# A nanobody against a Verrucomicrobiota transcriptional regulator

The surface this nanobody covers combines a proline-bearing loop, several strands and part of a helix, mixing greasy side chains with charged ones. It belongs to a transcriptional regulator from Verrucomicrobiota, possibly a single domain of it.

Target sequence: MITLGTTLRCNLPPRHIWVVLSDPQRTGGDILMVNMTSLTEECVDDLCVLGPEDFDLLTHKTTVAYSRHRAGPIAGLQGLIDNGSFSVVKPVARAMLLKILDGARKSPQLPAARKALLG

Starting nanobody: QVKLQESGGGLVQPGGSLRLSCASSVPIFRNYDVGWYRQAPGKQRELVAGIDSGGSTDYADSVKGRFTISRDDAKNTVFLQMNSLTTEDTAVYYCNAVKFTGFKLEQYWGQGTQVTVSS

Structure prediction before any mutation:
Amino acid sequence: MITLGTTLRCNLPPRHIWVVLSDPQRTGGDILMVNMTSLTEECVDDLCVLGPEDFDLLTHKTTVAYSRHRAGPIAGLQGLIDNGSFSVVKPVARAMLLKILDGARKSPQLPAARKALLG
Amino acid sequence: QVKLQESGGGLVQPGGSLRLSCASSVPIFRNYDVGWYRQAPGKQRELVAGIDSGGSTDYADSVKGRFTISRDDAKNTVFLQMNSLTTEDTAVYYCNAVKFTGFKLEQYWGQGTQVTVSS
């Protein structure tokens, strides 16, 4: 079941890890999710930097890409899971989810309409 | 209708190099994630490399350090530079372009270009 903290791997390249940041029961079925990408000096997203010590699927310093968020109806995401475009993987730990959510609330890369979908 | 066309394949000796190109019939790559896949006879199609619209890259372990994916959005073209080729790199190479609008998926495939690594 897709819910707050659901963690996905995109099976289409690049194969980023994505984390669901919305509770669909609270939002009425709309889902916001963000991915993790390599931290570079050009990155505009620098509020939540993670490494292998935070999540064992990471192999290097990584940032949460709030600027590249995706949002839409839960049925759409379920369809992408059902057709193999995304796979459900081990969820991020609660402490990590809270770090990602805190970054999302502070990020200038998420418009207010998207921030309303958090939690 | 979007059409993708691969080019740059051919016959090369082990240790050699090839550069594959994937061009689109319309100027769409700015909004698409692009991947290179390959399929050897009797084997399943496998991911080789991918690049998203923001420039983040992903490589299969078997090609890391030897292959480089890049994009030139102004020329509407994605490249795969293949160095230090071995006979195990022999395959048909396919270009794939993917766009998500929320959770709706648009996907296009090229017809493929043959790469043969042989003495």
């Amino acid at each position: 079941m897709i819910t707050l903290g659901t963690t996905l791997r995109c099976n289409l390249p690049p194969r980023h890890i994505w984390v669901v940041l919305s509770d669909p029961q609270r939002t009425g079925g709309d889902i916001l999710m963000v991915n993790m990408t390599s931290l570079t000096e050009e990155c505009v997203d620098d509020l939540c930097v993670l490494g292998p010590e935070d999540f064992d699927l990471l192999t290097h310093k990584t940032t949460v890409a709030y600027s590249r968020h995706r949002a839409g109806p839960i049925a759409g995401l379920q369809g992408l899971i059902d057709n193999g475009s995304f796979s459900v993987v081990k969820p991020v730990a609660r402490a990590m989810l809270l770090k990602i959510l805190d970054g999302a609330r502070k990020s200038p890369q998420l418009p207010a309409a998207r921030k309303a979908l958090l939690g | 209708q979007v059409k993708l066309q691969e080019s740059g394949g051919g016959l090369v000796q082990p240790g050699g190099s090839l550069r594959l190109s994937c061009a689109s019939s319309v100027p769409i790559f700015r909004n698409y994630d692009v991947g290179w896949y390959r399929q050897a006879p009797g084997k399943q199609r496998e991911l080789v490399a991918g690049i998203d619209s923001g420039g983040s890259t992903d490589y299969a372990d078997s090609v890391k350090g030897r292959f480089t994916i890049s994009r030139d959005d102004a020329k509407n073209t994605v490249f795969l530079q293949m160095n230090s080729l071995t006979t195990e790199d022999t395959a048909v190479y396919y270009c794939n372009a993917v766009k998500f609008t929320g959770f709706k998926l648009e996907q296009y495939w090229g017809q493929g270009t043959q790469v043969t690594v042989s003495s």

Every structure and outcome here comes from a model's prediction of the interface, and nothing is measured in a lab. Numbering runs sequentially along each chain. Substitutions are always in the binder, and each trial is compared with the parent, the best design so far.

## The CDR loops and the target's prolines

What happens with G to I at position 35, in CDR1, and G to R at position 102, in CDR3? The result is a predicted loss. Both glycines only graze the target, whereas I35 rests on its P13, and R102 pairs with its D30 and lies against G72 and P73. However, binder D33 loses target P14 and its salt bridges to R68 and R70, which may outweigh the additions.

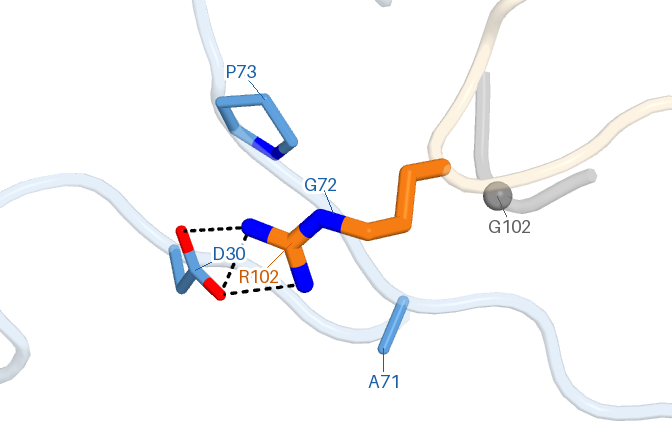
G to R at position 102 near target D30, A71, G72 and P73, with the old side chain gray, the new one orange and target residues blue. Each close-up shows one of several predicted models, with close polar atoms joined by dashes; a bond that most other predictions lack is treated as absent in the text.

How about G to N at position 35 with G to Y at position 50, in CDR2? Computed binding is about unchanged. Both new side chains settle against target P13, and Y50 also reaches P14, but binder D33 sheds the same contacts, perhaps an even trade.

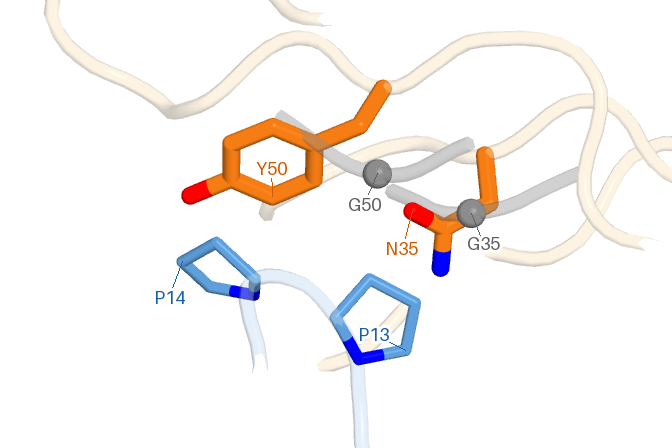
G to Y at position 50 and G to N at position 35, beside target P13 and P14.

## The CDR3 tip and the CDR2 flank

Can the binder take D to Y at position 58, in CDR2, and F to M at position 103, in CDR3? Computed binding goes far down, and the model cannot place the binder reliably. In the parent, D58 forms a salt bridge and a backbone hydrogen bond with target R15, while F103 sits among target I31, M33, L77 and L80. Losing either the charge or the ring could be responsible.

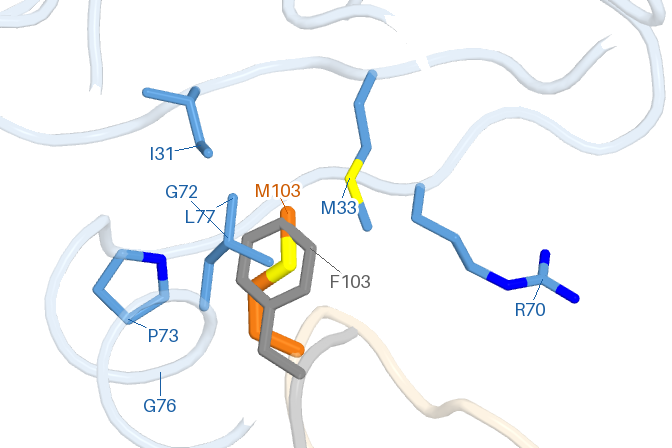
F to M at position 103, with target I31, M33, L77 and neighbors.

What of I to M at position 51, in CDR2, with F to Q at position 103? This is a large predicted loss, with no dependable binding arrangement. Binder I51 only skims target P14, so polar glutamine in the ring's greasy site is the likelier cause.

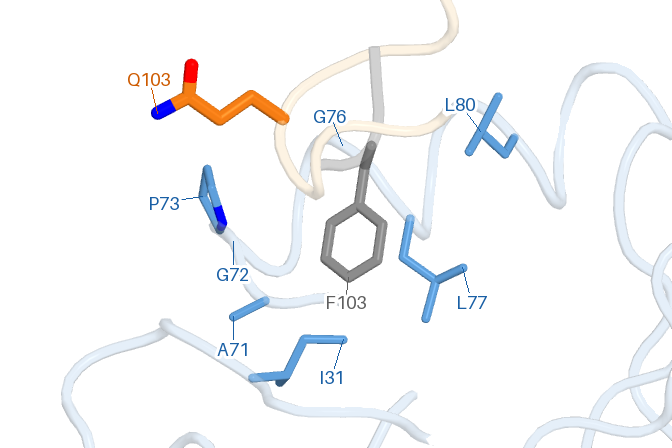
F to Q at position 103, with target I31, P73, L77 and L80.

How do D to N at position 58 and G to Y at position 102 fare? They are predicted to be very damaging, leaving the binder's placement uncertain. Asparagine keeps aspartate's shape without the charge that pairs with target R15, and tyrosine adds bulk near target A71. Either might matter.

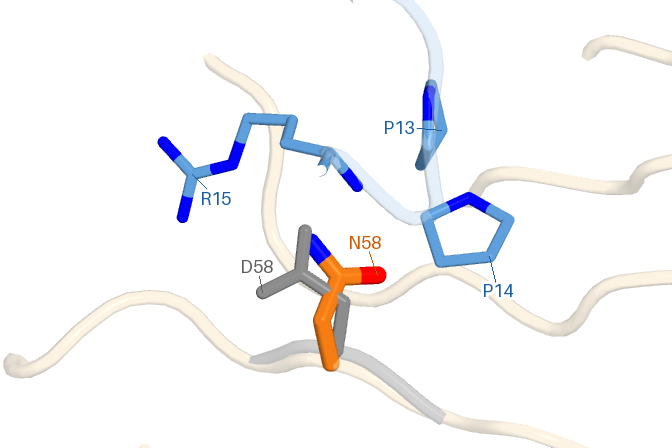
D to N at position 58, overlaid on the parent's pose, with target P13, P14 and R15.

What follows from G to R at position 50 and G to I at position 102? Computed binding falls steeply, and no trustworthy complex emerges. The glycines lie close to target P13 and A71, respectively. A positive charge may sit poorly near the proline, or branched isoleucine may strain CDR3.

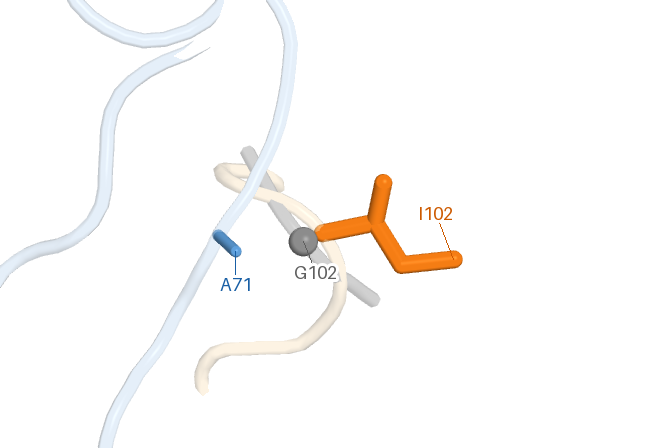
G to I at position 102, beside target A71.

## Around the target's L12 to R15 loop

Consider I to V at position 51 and V to M at position 98, in CDR3: what changes? Computed binding goes down. V51 remains marginal to target P14, and M98 keeps valine's contact with target L12 while adding P13. These contacts do not explain the decline.

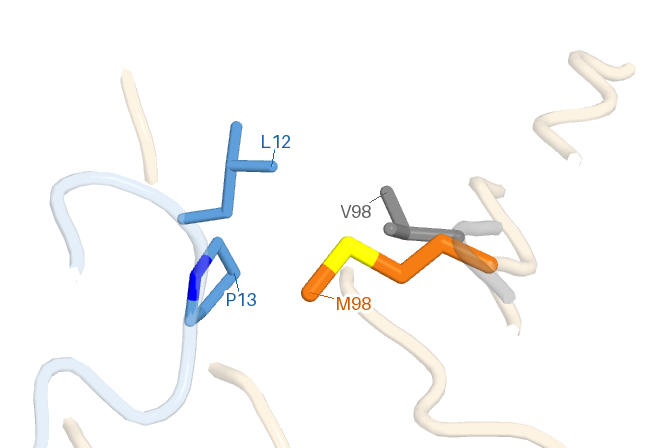
V to M at position 98, with target L12 and P13.

What do Y to S at position 59, in CDR2, and G to A at position 102 do? They are predicted to be tolerated, with no clear change. Both previously marginal positions gain backbone hydrogen bonds, to target R15 and A71 respectively, and binder F100 reaches target W18. Possibly offsetting this, binder V98 and L105 leave target L12, and binder D33 loses R70.

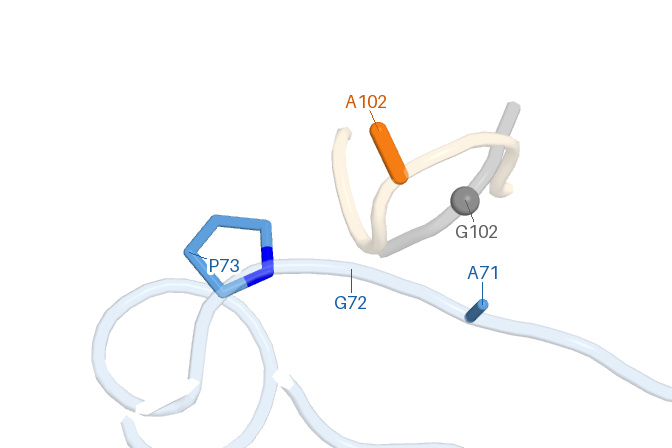
G to A at position 102, with target A71, G72 and P73.

And I to F at position 51 with Y to F at position 59? The pair brings a large predicted loss. Before and after, these positions hardly meet target P14 and R15, so the contacts offer no explanation.

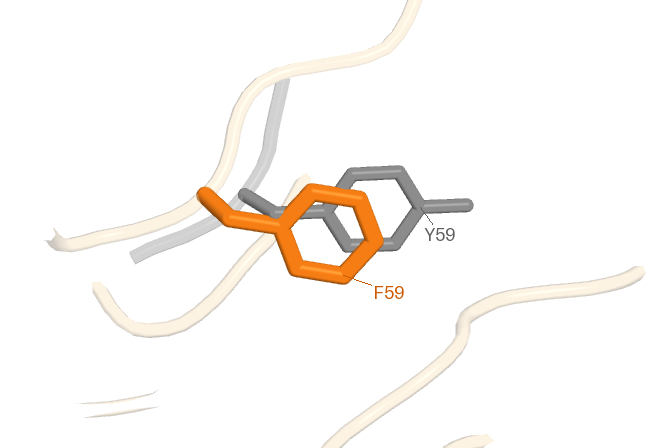
Y to F at position 59, with no target residue near enough to draw.

## Facing the target's strands and arginines

Where do S to L at position 53, in CDR2, and F to Q at position 100, in CDR3, lead? Computed binding drops sharply, and the model finds no convincing fit. Leucine cannot make serine's hydrogen bond to target R68, and glutamine is probably a poor replacement for a ring nestled against target L12, R70, L80 and F86.

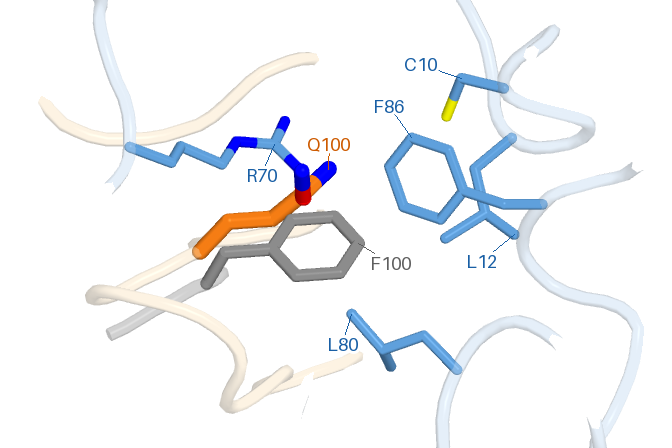
F to Q at position 100, with target L12, R70, L80 and F86.

What about S to T at position 53 and S to D at position 56, both in CDR2? Computed binding holds roughly level. Threonine retains a hydroxyl and the bond to target R68. D56 keeps serine's bond to target T37, adds bonds to S38 and touches H16, while binder D33 loses target R70. Extra hydrogen bonds need not bring a predicted gain.

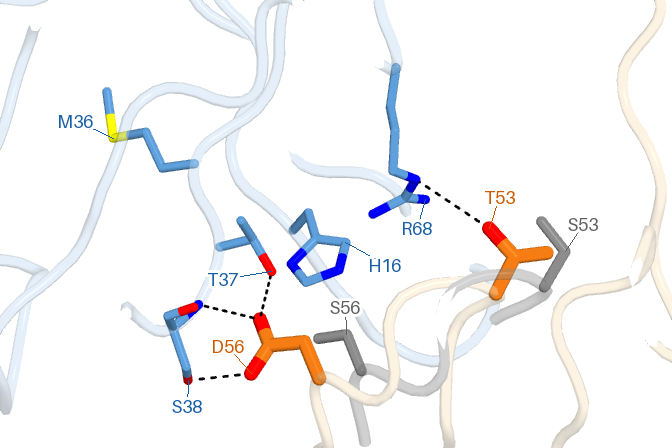
S to D at position 56 and S to T at position 53, with target H16, T37, S38 and R68.

How does the binder respond to D to Q at position 52, in CDR2, and G to I at position 102? The predicted loss is large, with no reliable docking. The parent's D52 hydrogen-bonds to target H16 and pairs with R68, a salt bridge glutamine cannot make. Yet I102 appeared in an earlier large predicted loss, so the cause stays open.

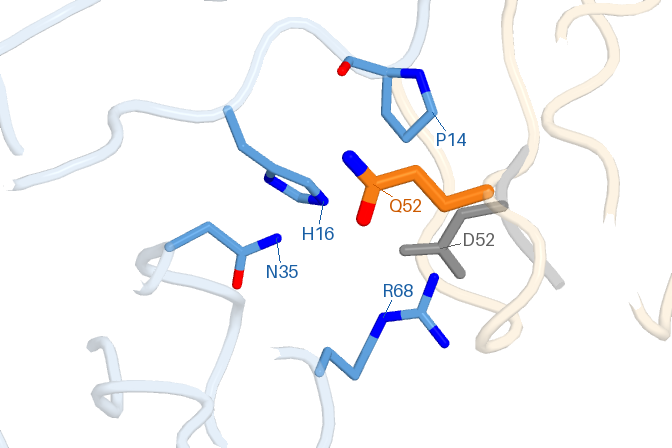
D to Q at position 52, overlaid on the parent's pose, with target P14, H16 and R68.

What comes of G to W at position 35 with F to M at position 103? This is predicted to be severely damaging, and the binder's position is unresolved. Tryptophan may crowd target P13, while flexible methionine again replaces the flat ring beside target I31 and M33.

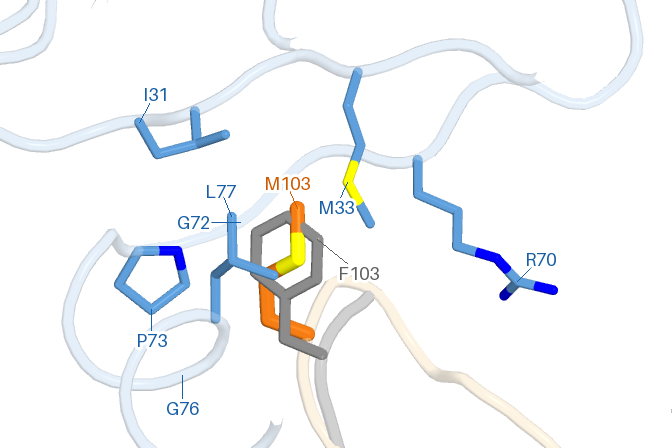
F to M at position 103, with target I31, M33, P73 and L77.

What if D to Y at position 33, in CDR1, accompanies I to V at position 51? The outcome is a predicted loss. Y33 covers target P13 and P14 but gives up the salt bridges to R68 and R70, and V51 has no stable target contact. Binder L47 also loosens from target R15, and binder D52 from P14 and R68. V51 featured in a predicted loss before, so tyrosine may not be the cause.

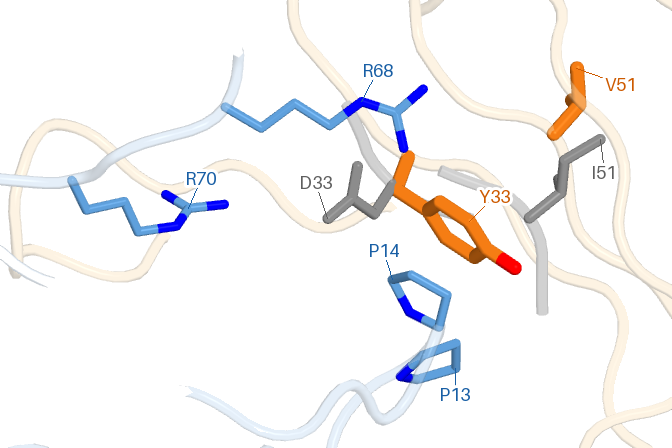
D to Y at position 33 and I to V at position 51, with target P13, P14, R68 and R70.

How does D to E at position 58 work with L to T at position 105, in CDR3? Computed binding goes down a long way. Glutamate preserves aspartate's contacts, but the smaller, more polar T105 leaves target L12 and only brushes L80, and binder D33 loses target R70. The lost hydrophobic cover is a plausible cause.

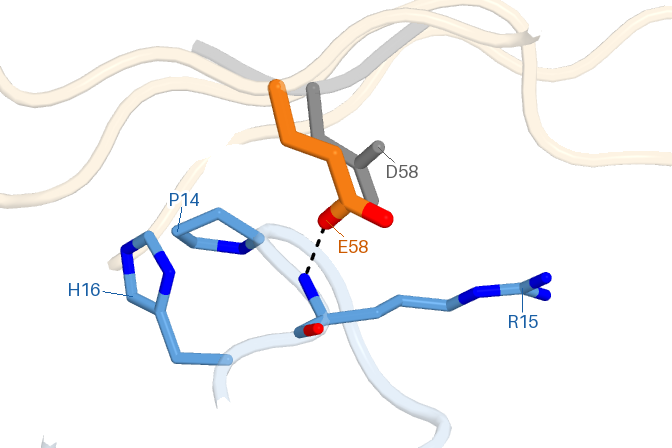
D to E at position 58, with target P14, R15 and H16.

What is the effect of D to V at position 52 and F to D at position 100? Another large predicted loss follows, without a credible bound structure. Valine removes the pairing with target R68, and aspartate puts a charge where the ring met target L12, L80 and F86, which is probably costly.

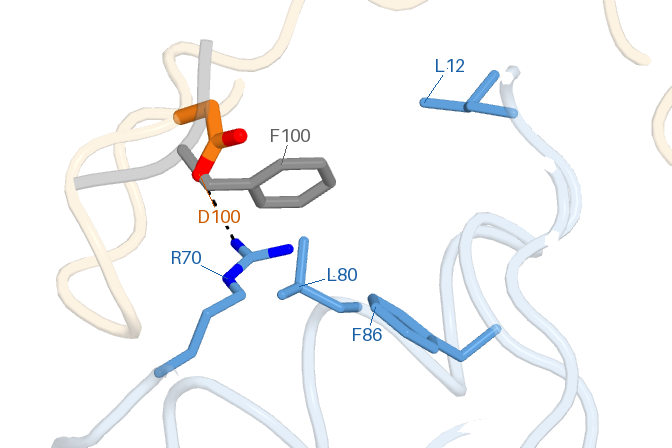
F to D at position 100, with target L12, R70, L80 and F86.

What happens with D to G at position 52 and S to I at position 56? The pair is predicted to be advantageous and becomes the parent. G52 gives up target H16 and R68, and I56 loses the bond to target T37, leaving only light contacts at both positions. Binder D33 and S53 also lose their links to the target's arginines. The contacts do not explain the improvement, but these polar links appear dispensable here.

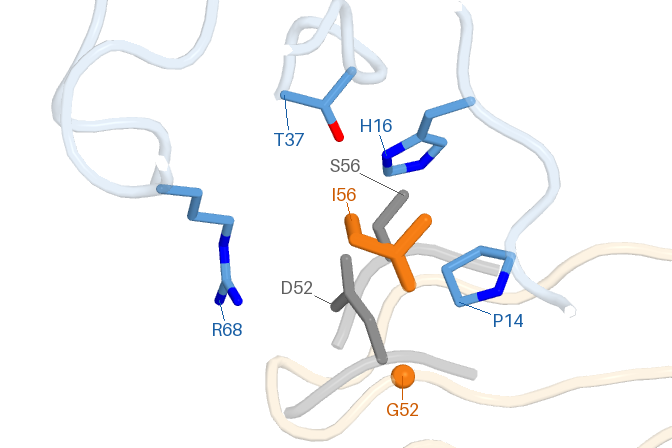
S to I at position 56 and D to G at position 52, with target P14, H16, T37 and R68.

On this parent, what do F to W at position 100 and G to R at position 102 bring? Computed binding goes up, and both are kept. The larger ring retains phenylalanine's partners and adds target W18 and M33, while R102 again pairs with target D30 and lies along G72 and P73. Binder I56 gains target R68, and binder L105 leaves L12. Fuller packing and the salt bridge may both help, though neither substitution is tested alone.

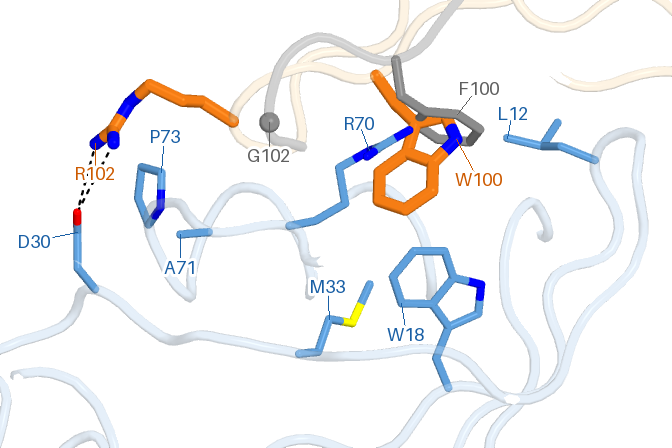
F to W at position 100 and G to R at position 102, with target L12, W18, D30 and M33.

## The interface as a whole

The best design carries G52, I56, W100 and R102. It is a predicted gain over the start, with a moderately confident modelled interface.

Final nanobody: QVKLQESGGGLVQPGGSLRLSCASSVPIFRNYDVGWYRQAPGKQRELVAGIGSGGITDYADSVKGRFTISRDDAKNTVFLQMNSLTTEDTAVYYCNAVKWTRFKLEQYWGQGTQVTVSS

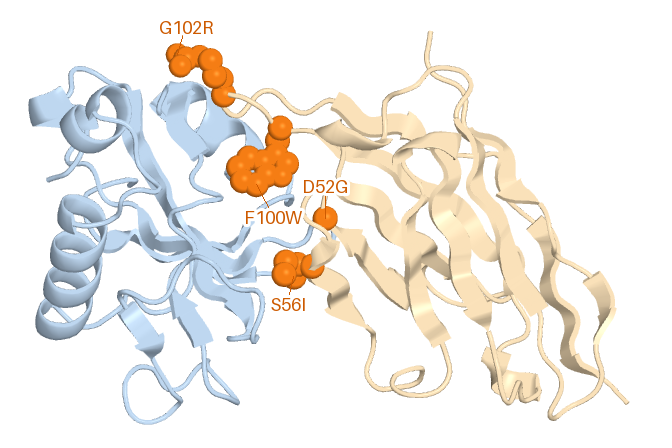
The final complex, with the target pale blue, the binder pale orange and the changed side chains as orange spheres.

Because substitutions come in pairs, single-position lessons are inferences. The predictions favor aromatic rings in the binder's CDR3: tryptophan at 100 against target L12, W18, M33 and F86, and phenylalanine at 103 against target I31, M33, L77 and L80. They also favor an acid at binder position 58 facing target R15 and, alongside W100, arginine at 102 facing target D30. Binder G52 and I56 are favored together, while binder D33 and framework L47 stay against the target's proline loop.

The predictions argue against polar residues at binder position 100, replacing F103, removing the charge at 58, threonine at 105, isoleucine or tyrosine at 102, and changing I51. They give little reason to chase salt bridges with target R68 and R70, which the best design does without.